Client: What stands out at this target's binding site?

Consultant: An arginine on a loop, flanked by acidic side chains from the starting binder. The target is a ParB/Sulfiredoxin domain-containing protein from Planctomycetota, possibly just one domain of it.

Client: The target sequence is MAGPIVVRVDPRALHLPTTRPEGADPAKLQRQIARFGRSSDGMPEIQETRGSDGHFMINDGVTRATRIAKLAPGDDVPAIIIAQSRHPVGMLRTIQEKLP

The starting minibinder, 88 residues long, is SKLRKERREFLISLASMSLKEFKKNIGDIIKTFKKLVKKSKKLNKKTIKKIKDLDAEVYKKYYSDDDAIQYFMEQIGDIFDDLDDDYN

Folding the sequences together gives this model.
């Protein structure tokens, strides 16, 4: 099923992709904080992969997920599942674990 | 934006491919990826290096089945994330 179902997710619980083991790029994060603060108004959906363990990894949106997790903990963000993996992703670090 | 939607659709199309389709079409896939990258106004040195590394590595490391496609998707998603500065 590839339909674009938008869900609301807690960005703190999302797992970082293997390309971003240290989380968001600090310079980009600071620019987005300066522009958007803690607002998720108009935020593009986080694109995520569902792992076989039911956990979710971010394909796109690490910086905006990190911004909300840092500045507005407890707020959800919009997300869509764009892929499903036959591997678990729960062993990857979370946004929460790599907050600056 | 229209570019963000095109990039998302590209990633979704990759996610639905078999390994056979991926290997058969990898040249066209790379061309489409590069077109989507060229539409960006911002290419810094770090992002350019990621693109070159991916181009050099795509045939060496992705011979296994779904792992190859997922790894490729993660690499290009990271590059697209670097390029989408408007709200990303």
């Amino acid at each position: 099923m590839a339909g674009p179902i938008v869900v609301r997710v807690d960005p703190r619980a999302l797992h970082l992709p293997t390309t971003r083991p240290e989380g968001a790029d600090p310079a980009k994060l600071q620019r987005q904080i300066a522009r958007f603060g803690r607002s998720s108004d108009g935020m593009p959906e986080i694109q995520e992969t569902r792992g076989s363990d039911g956990h979710f990894m971010i394909n796109d949106g690490v910086t905006r997920a990190t911004r909300i997790a840092k500045l507005a903990p407890g707020d959800d963000v919009p997300a869509i599942i764009i892929a499903q993996s036959r591997h678990p992703v729960g062993m990857l670090r979370t946004i929460q674990e790599k907050l600056p | 934006s229209k570019l963000r939607k095109e990039r998302r659709e590209f990633l979704i199309s990759l996610a639905s491919m078999s390994l056979k389709e991926f290997k058969k079409n990898i040249g066209d896939i790379i061309k489409t990826f590069k077109k989507l990258v060229k539409k960006s106004k911002k290419l810094n040195k770090k992002t350019i290096k990621k693109i070159k590394d991916l181009d050099a590595e795509v045939y060496k490391k992705y011979y296994s089945d779904d792992d190859a496609i997922q790894y490729f998707m993660e690499q290009i998603g990271d590059i697209f994330d670097d390029l989408d500065d408007d709200y990303n």

How do they meet?

Consultant: That arginine, the target's Arg20, pairs with Asp78, Asp81 and Asp82 on binder helix 4. Helix 1 rests on the target's Pro44, Ile80, Ile82 and Ala83, and the binder's tail reaches target Phe36. All structures and binding effects here come from evaluating computer models, not from measurement.

Client: With that design as the parent sequence, what does R8S/Y87E/N88D do?

Consultant: It is expected to reduce affinity. In helix 1, Ser8 hydrogen-bonds to target Gln47 but gives up the arginine's packing and its salt bridge to Glu45. In the tail, Glu87 loses the tyrosine's hold on target Phe36, Met43 and Pro44, and Asp88 makes little contact. Either loss could be responsible.

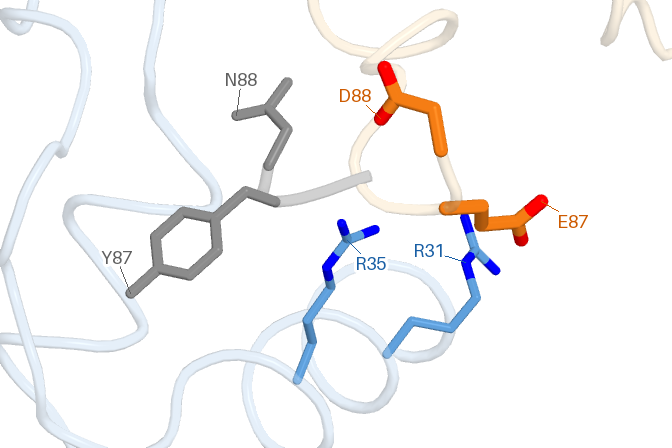
Y87E and N88D near target Arg31 and Arg35, with old side chains gray, new ones orange and target residues blue. Here and below, any dashes link polar atoms that lie close in one sampled model; only those that persist from model to model count as bonds in the text.

Client: And R4E/D81L/Y87K?

Consultant: Predicted binding is greatly reduced, and no reliable pose emerges. The changes replace binder residues that met the target's Pro44, its Arg20 and Lys28, and its Phe36 patch, so the blame cannot be assigned.

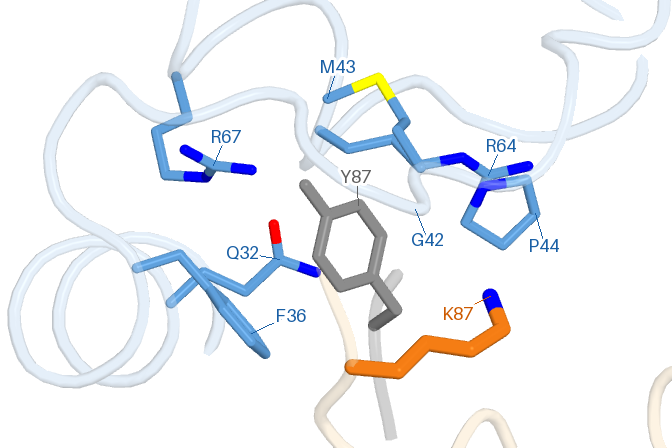
Y87K with target Phe36, Met43, Pro44 and Arg67.

Client: What about E74Q/D78E in helix 4?

Consultant: Predicted binding is essentially unchanged. Gln74 keeps the glutamate's hydrogen bonds to target Thr18 and its contact with Met57, suggesting that charge is dispensable there. Glu78 still lies against target Arg20, though without the salt bridge.

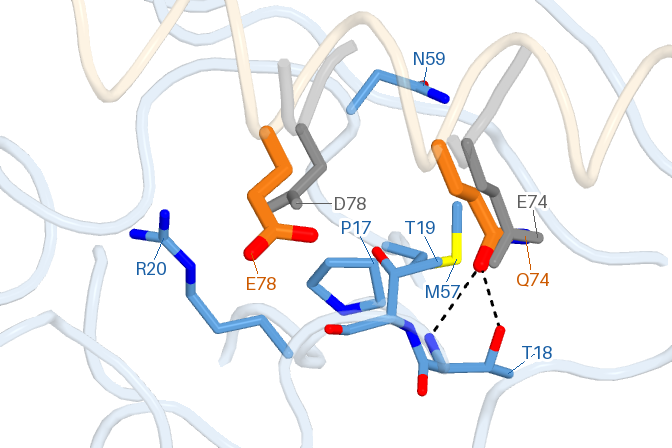
E74Q and D78E beside target Thr18, Arg20 and Met57.

Client: Does N88E matter?

Consultant: The predicted effect is negligible. The binder's terminal asparagine only grazes target Arg64, and glutamate finds no lasting partner.

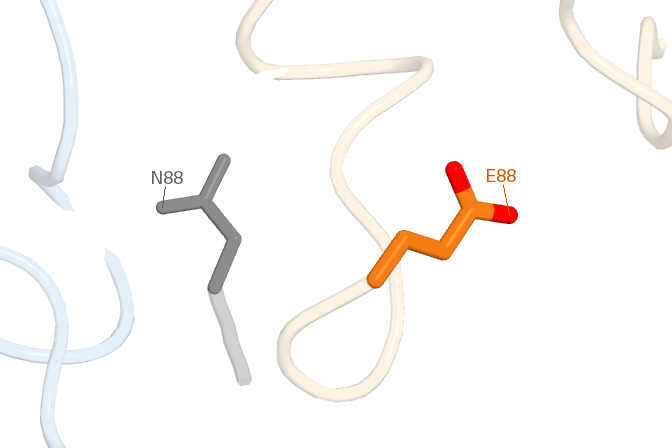
N88E, with no target residue near enough to draw.

Client: How does R8S/D86N/N88K fare?

Consultant: It is expected to reduce affinity sharply, and its placement is uncertain. Binder Arg8 is gone, and the tail, where Asp86 made a backbone hydrogen bond to target Arg35, becomes more positive. That may suit this basic surface poorly, but the causes are not separable.

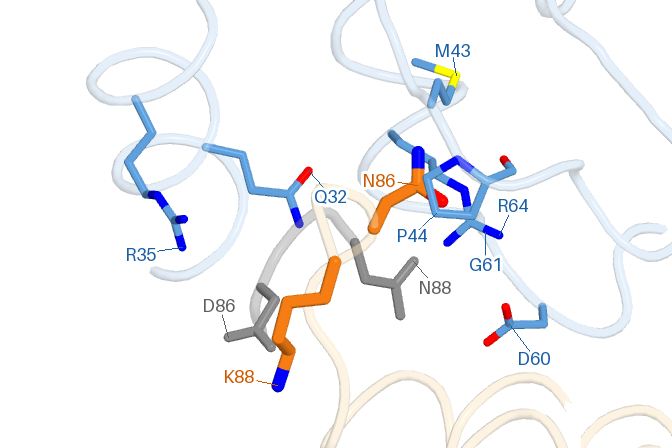
D86N and N88K overlaid on the parent's pose, near target Gln32, Arg35 and Arg64.

Client: What happens with M73F/D81W?

Consultant: The predicted effect is strongly negative, with no dependable pose. Binder Met73 only brushed target Ile82 and Ala83, while Asp81 sat among Arg20, Lys28 and Asp60. Aromatic rings may be too bulky at either position.

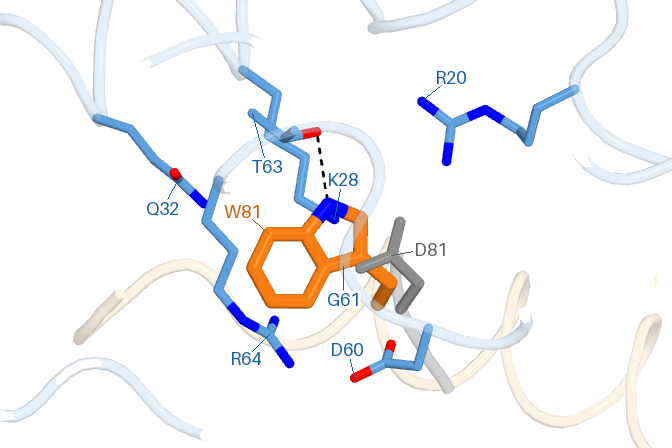
D81W among target Arg20, Lys28 and Asp60.

Client: And D81S alone?

Consultant: This is expected to enhance affinity greatly. Binder Asp81 formed salt bridges with target Arg20 and Lys28, but it also lay close to the target's Asp60. Serine gives up those bridges and hydrogen-bonds to Asp60 instead. Replacing repulsion with a hydrogen bond apparently outweighs the lost attraction. This mutant becomes the parent sequence.

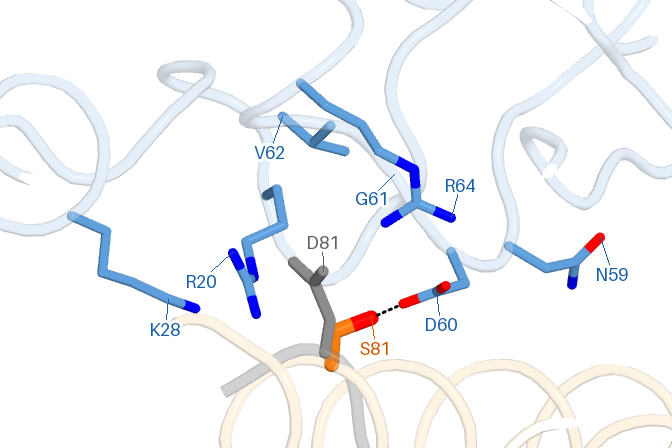
D81S beside target Arg20, Lys28 and Asp60.

Client: What does L43P/Q70R/S81D do to it?

Consultant: Predicted binding is reduced. Binder position 43 stays off the interface, and position 70 remains at its edge. Asp81 recovers its salt bridges along with its unfavorable approach to target Asp60, making it the likeliest cause, though proline could also disturb its own loop.

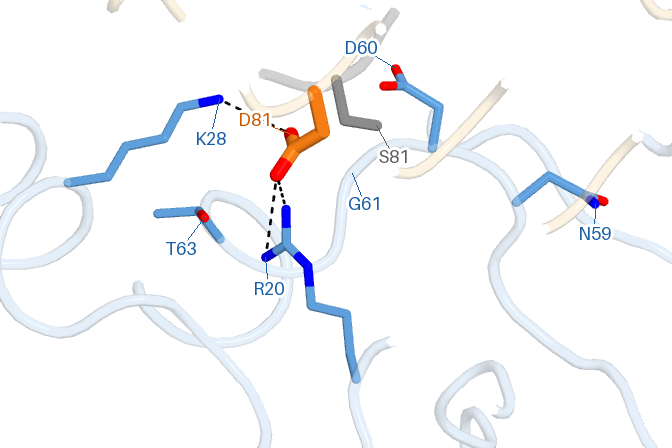
S81D near target Arg20, Lys28 and Asp60.

Client: What about D82A?

Consultant: The predicted effect is large and negative. Asp82, on binder helix 4, forms a salt bridge with target Arg20, whereas alanine makes no consistent contact. As this is the only change, that charge pair looks important.

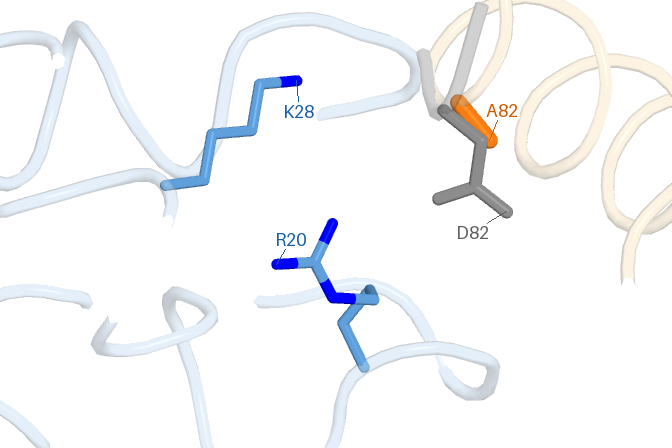
D82A with target Arg20 and Lys28.

Client: And R8N?

Consultant: It is expected to reduce affinity substantially. Asparagine hydrogen-bonds to target Gln47, but loses the arginine's salt bridge with Glu45 and its packing against Gln47 and Ile80. A short polar group seems unable to replace the long side chain lying across these strands.

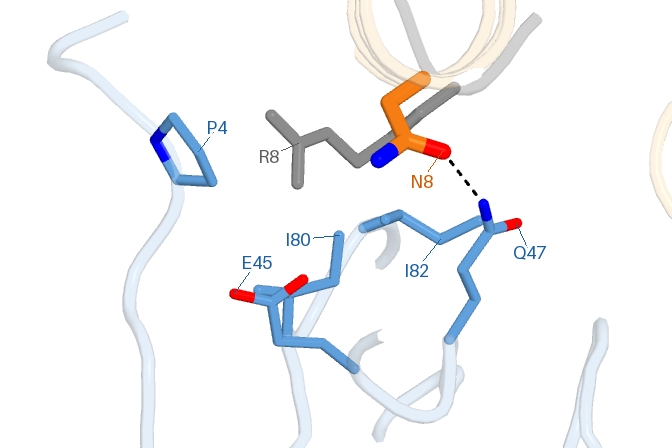
R8N facing target Glu45, Gln47 and Ile80.

Client: How about R4H/Q70V/M73Q?

Consultant: Predicted binding is much reduced. His4 still rests on target Pro44, and Val70 gains contact with Ser85, while Gln73 loosens the methionine's packing on Ala83. Putting a polar group against that nonpolar spot may hurt, but these modest shifts do not fully explain the drop.

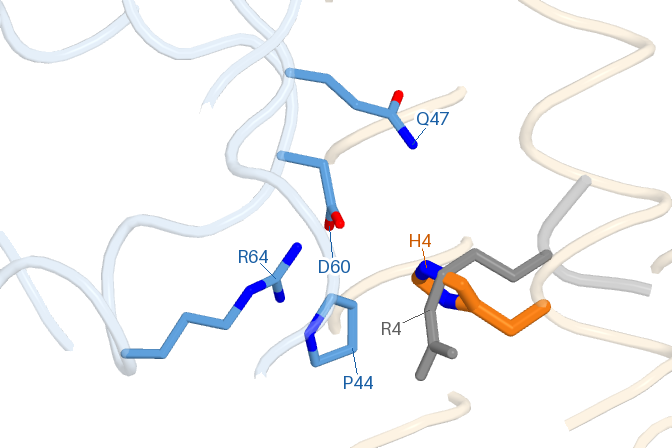
R4H near target Pro44, Asp60 and Arg64.

Client: What comes of D66E/D78E/S81D?

Consultant: A strongly negative effect is predicted. Glu66, in a binder loop, loses a backbone hydrogen bond to target Arg86. Glu78 keeps the Arg20 salt bridge but leaves Thr19. Asp81 again puts negative charge beside target Asp60, which plausibly contributes despite its additional hydrogen bonds.

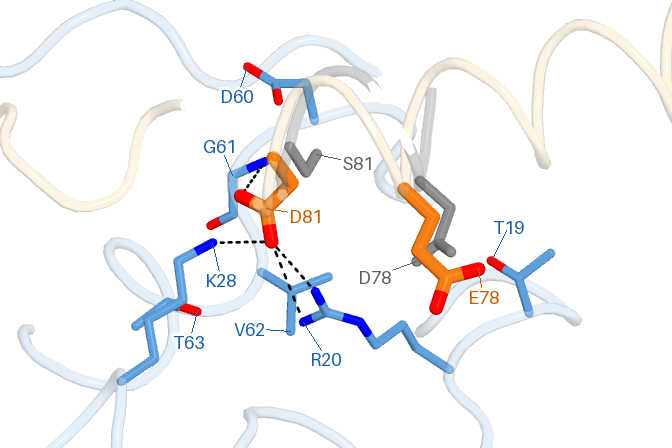
S81D and D78E with target Thr19, Arg20, Lys28 and Asp60.

Client: What does E74D do?

Consultant: Predicted binding stays about level. The shorter side chain loses the hydrogen bond to target Thr18 and only skims Met57, so the glutamate's contacts seem to contribute little overall.

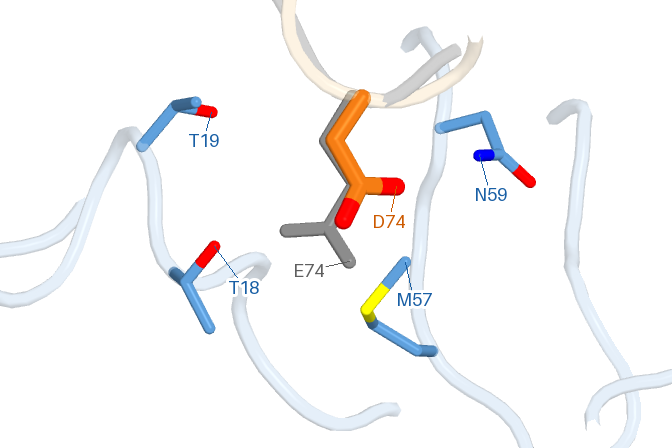
E74D near target Thr18 and Met57.

Client: And R4M, in helix 1?

Consultant: It is expected to reduce affinity. Methionine lies against target Pro44 just as arginine does, so the contacts leave this result unexplained.

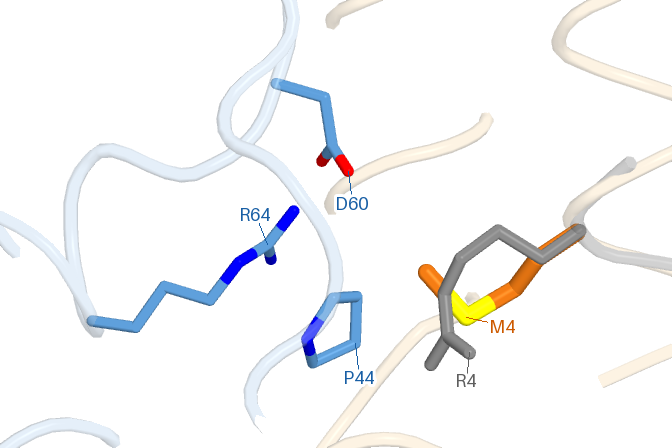
R4M beside target Pro44, Asp60 and Arg64.

Client: What about Y87L?

Consultant: No real change in affinity is expected. In this parent, binder Tyr87 only grazes target Phe36. Leucine nestles against Arg31, Gln32, Arg35 and Phe36, but binder Asp85 loses its salt bridge to Arg31, so gains and losses may cancel. Tyr87 stays.

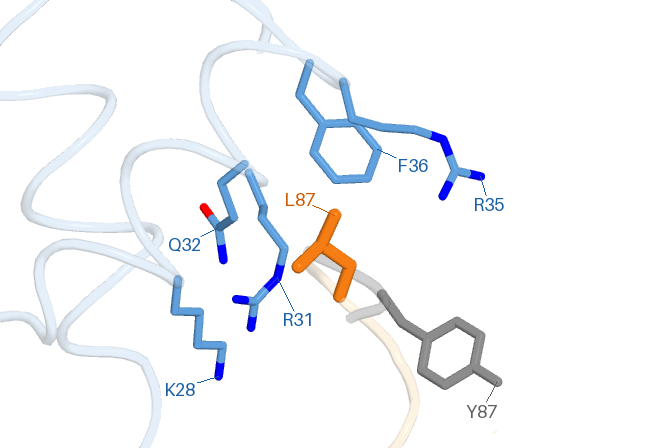
Y87L against target Arg31, Gln32, Arg35 and Phe36.

Client: How does I12M/D66P/E74I turn out?

Consultant: Predicted binding is improved. Met12 keeps the isoleucine's contact with target Ile82, and Pro66 loses the backbone hydrogen bond to Arg86. Ile74 drops the hydrogen bond to Thr18 but stays against Met57, a natural partner for a hydrophobic side chain. Binder Arg8 also loses its Glu45 salt bridge, hinting that its packing matters more. No change can be credited alone, and all three enter the parent sequence.

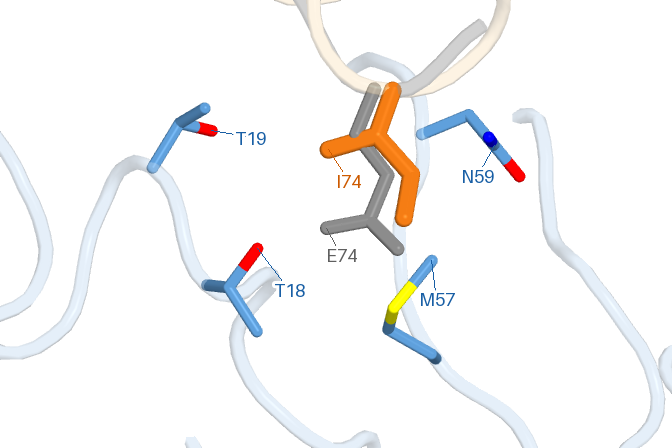
E74I beside target Thr18 and Met57.

Client: And L11Y/D82A?

Consultant: Predicted binding is severely reduced, with no trustworthy pose. Binder Leu11 lay against target Ile82, where tyrosine might be crowded. However, D82A removes the Arg20 salt bridge and was already costly alone, so the tyrosine's effect is unknown.

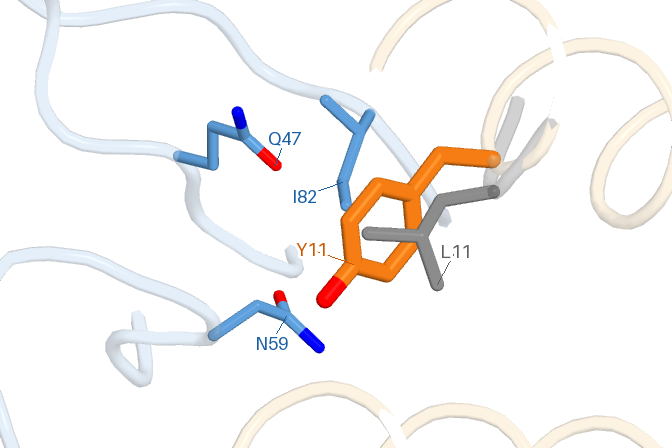
L11Y overlaid on the parent's pose, near target Gln47, Asn59 and Ile82.

Client: What does D82Q/N88Y do?

Consultant: The predicted effect is negative. Neutral Gln82 hardly reaches target Arg20. Tyr88 settles onto the target's Phe36, Met43 and Pro44, but binder Tyr87 loses its contacts with Met43, Pro44 and Arg67. The tail seems to swap one ring for another, without making up for the lost salt bridge.

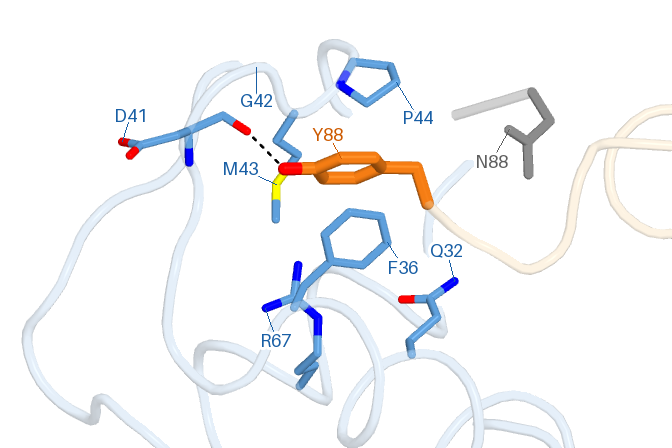
N88Y with target Phe36, Met43 and Pro44.

Client: What about Q70E/G77S?

Consultant: This is expected to enhance affinity. Where glutamine only brushed target Ser85, Glu70 packs against it and forms a hydrogen bond. Ser77 reaches target Asn59, which glycine scarcely met, and may also steady helix 4. Either could supply the gain, and both are kept.

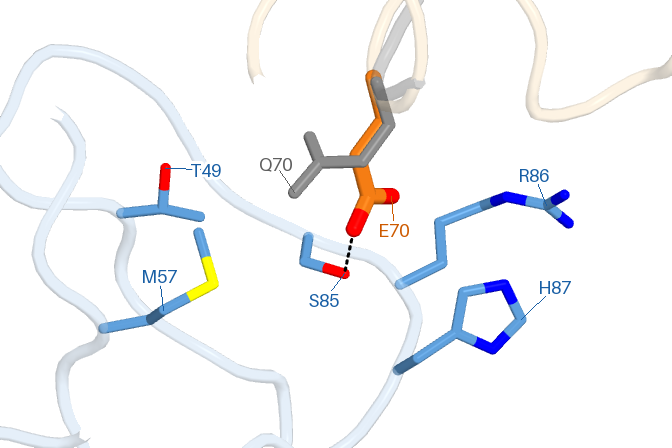
Q70E near target Ser85, Arg86 and His87.

Client: Which design comes out best overall?

Consultant: That last mutant, which carries I12M/D66P/Q70E/E74I/G77S/D81S. Its interface is modelled with confidence, and its predicted binding is greatly improved over the start.

Its sequence is SKLRKERREFLMSLASMSLKEFKKNIGDIIKTFKKLVKKSKKLNKKTIKKIKDLDAEVYKKYYSDPDAIEYFMIQISDIFSDLDDDYN

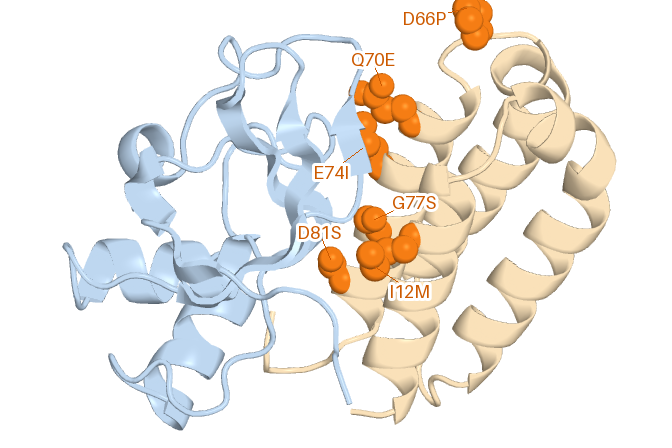
The final complex, with the target pale blue, the binder pale orange and side chains that differ from the start as orange spheres.

Client: So what does this target want from a binder?

Consultant: On helix 4, the predictions favor aspartate at binder position 82, pairing with target Arg20 alongside Asp78, and a small, neutral hydrogen-bonding residue, serine, at 81 facing target Asp60. On helix 1, they favor arginines at 4 and 8, lying on target Pro44 and across Gln47 and Ile80. Binder Leu11, Met12, Ala15 and Met73 provide nonpolar cover for target Ile82 and Ala83.

Glu70 against target Ser85, Ser77 against Asn59 and Ile74 against Met57 are favored too, though only as parts of combined changes. Binder position 74 is fairly tolerant, and 87 accepts tyrosine or leucine near target Phe36.

The predictions argue against an acid at binder position 81, removing the charge at 82, or shortening Arg8. With less certainty, since the changes came in groups, they also discourage bulky residues at 81, charged residues at 87 and a more positive tail.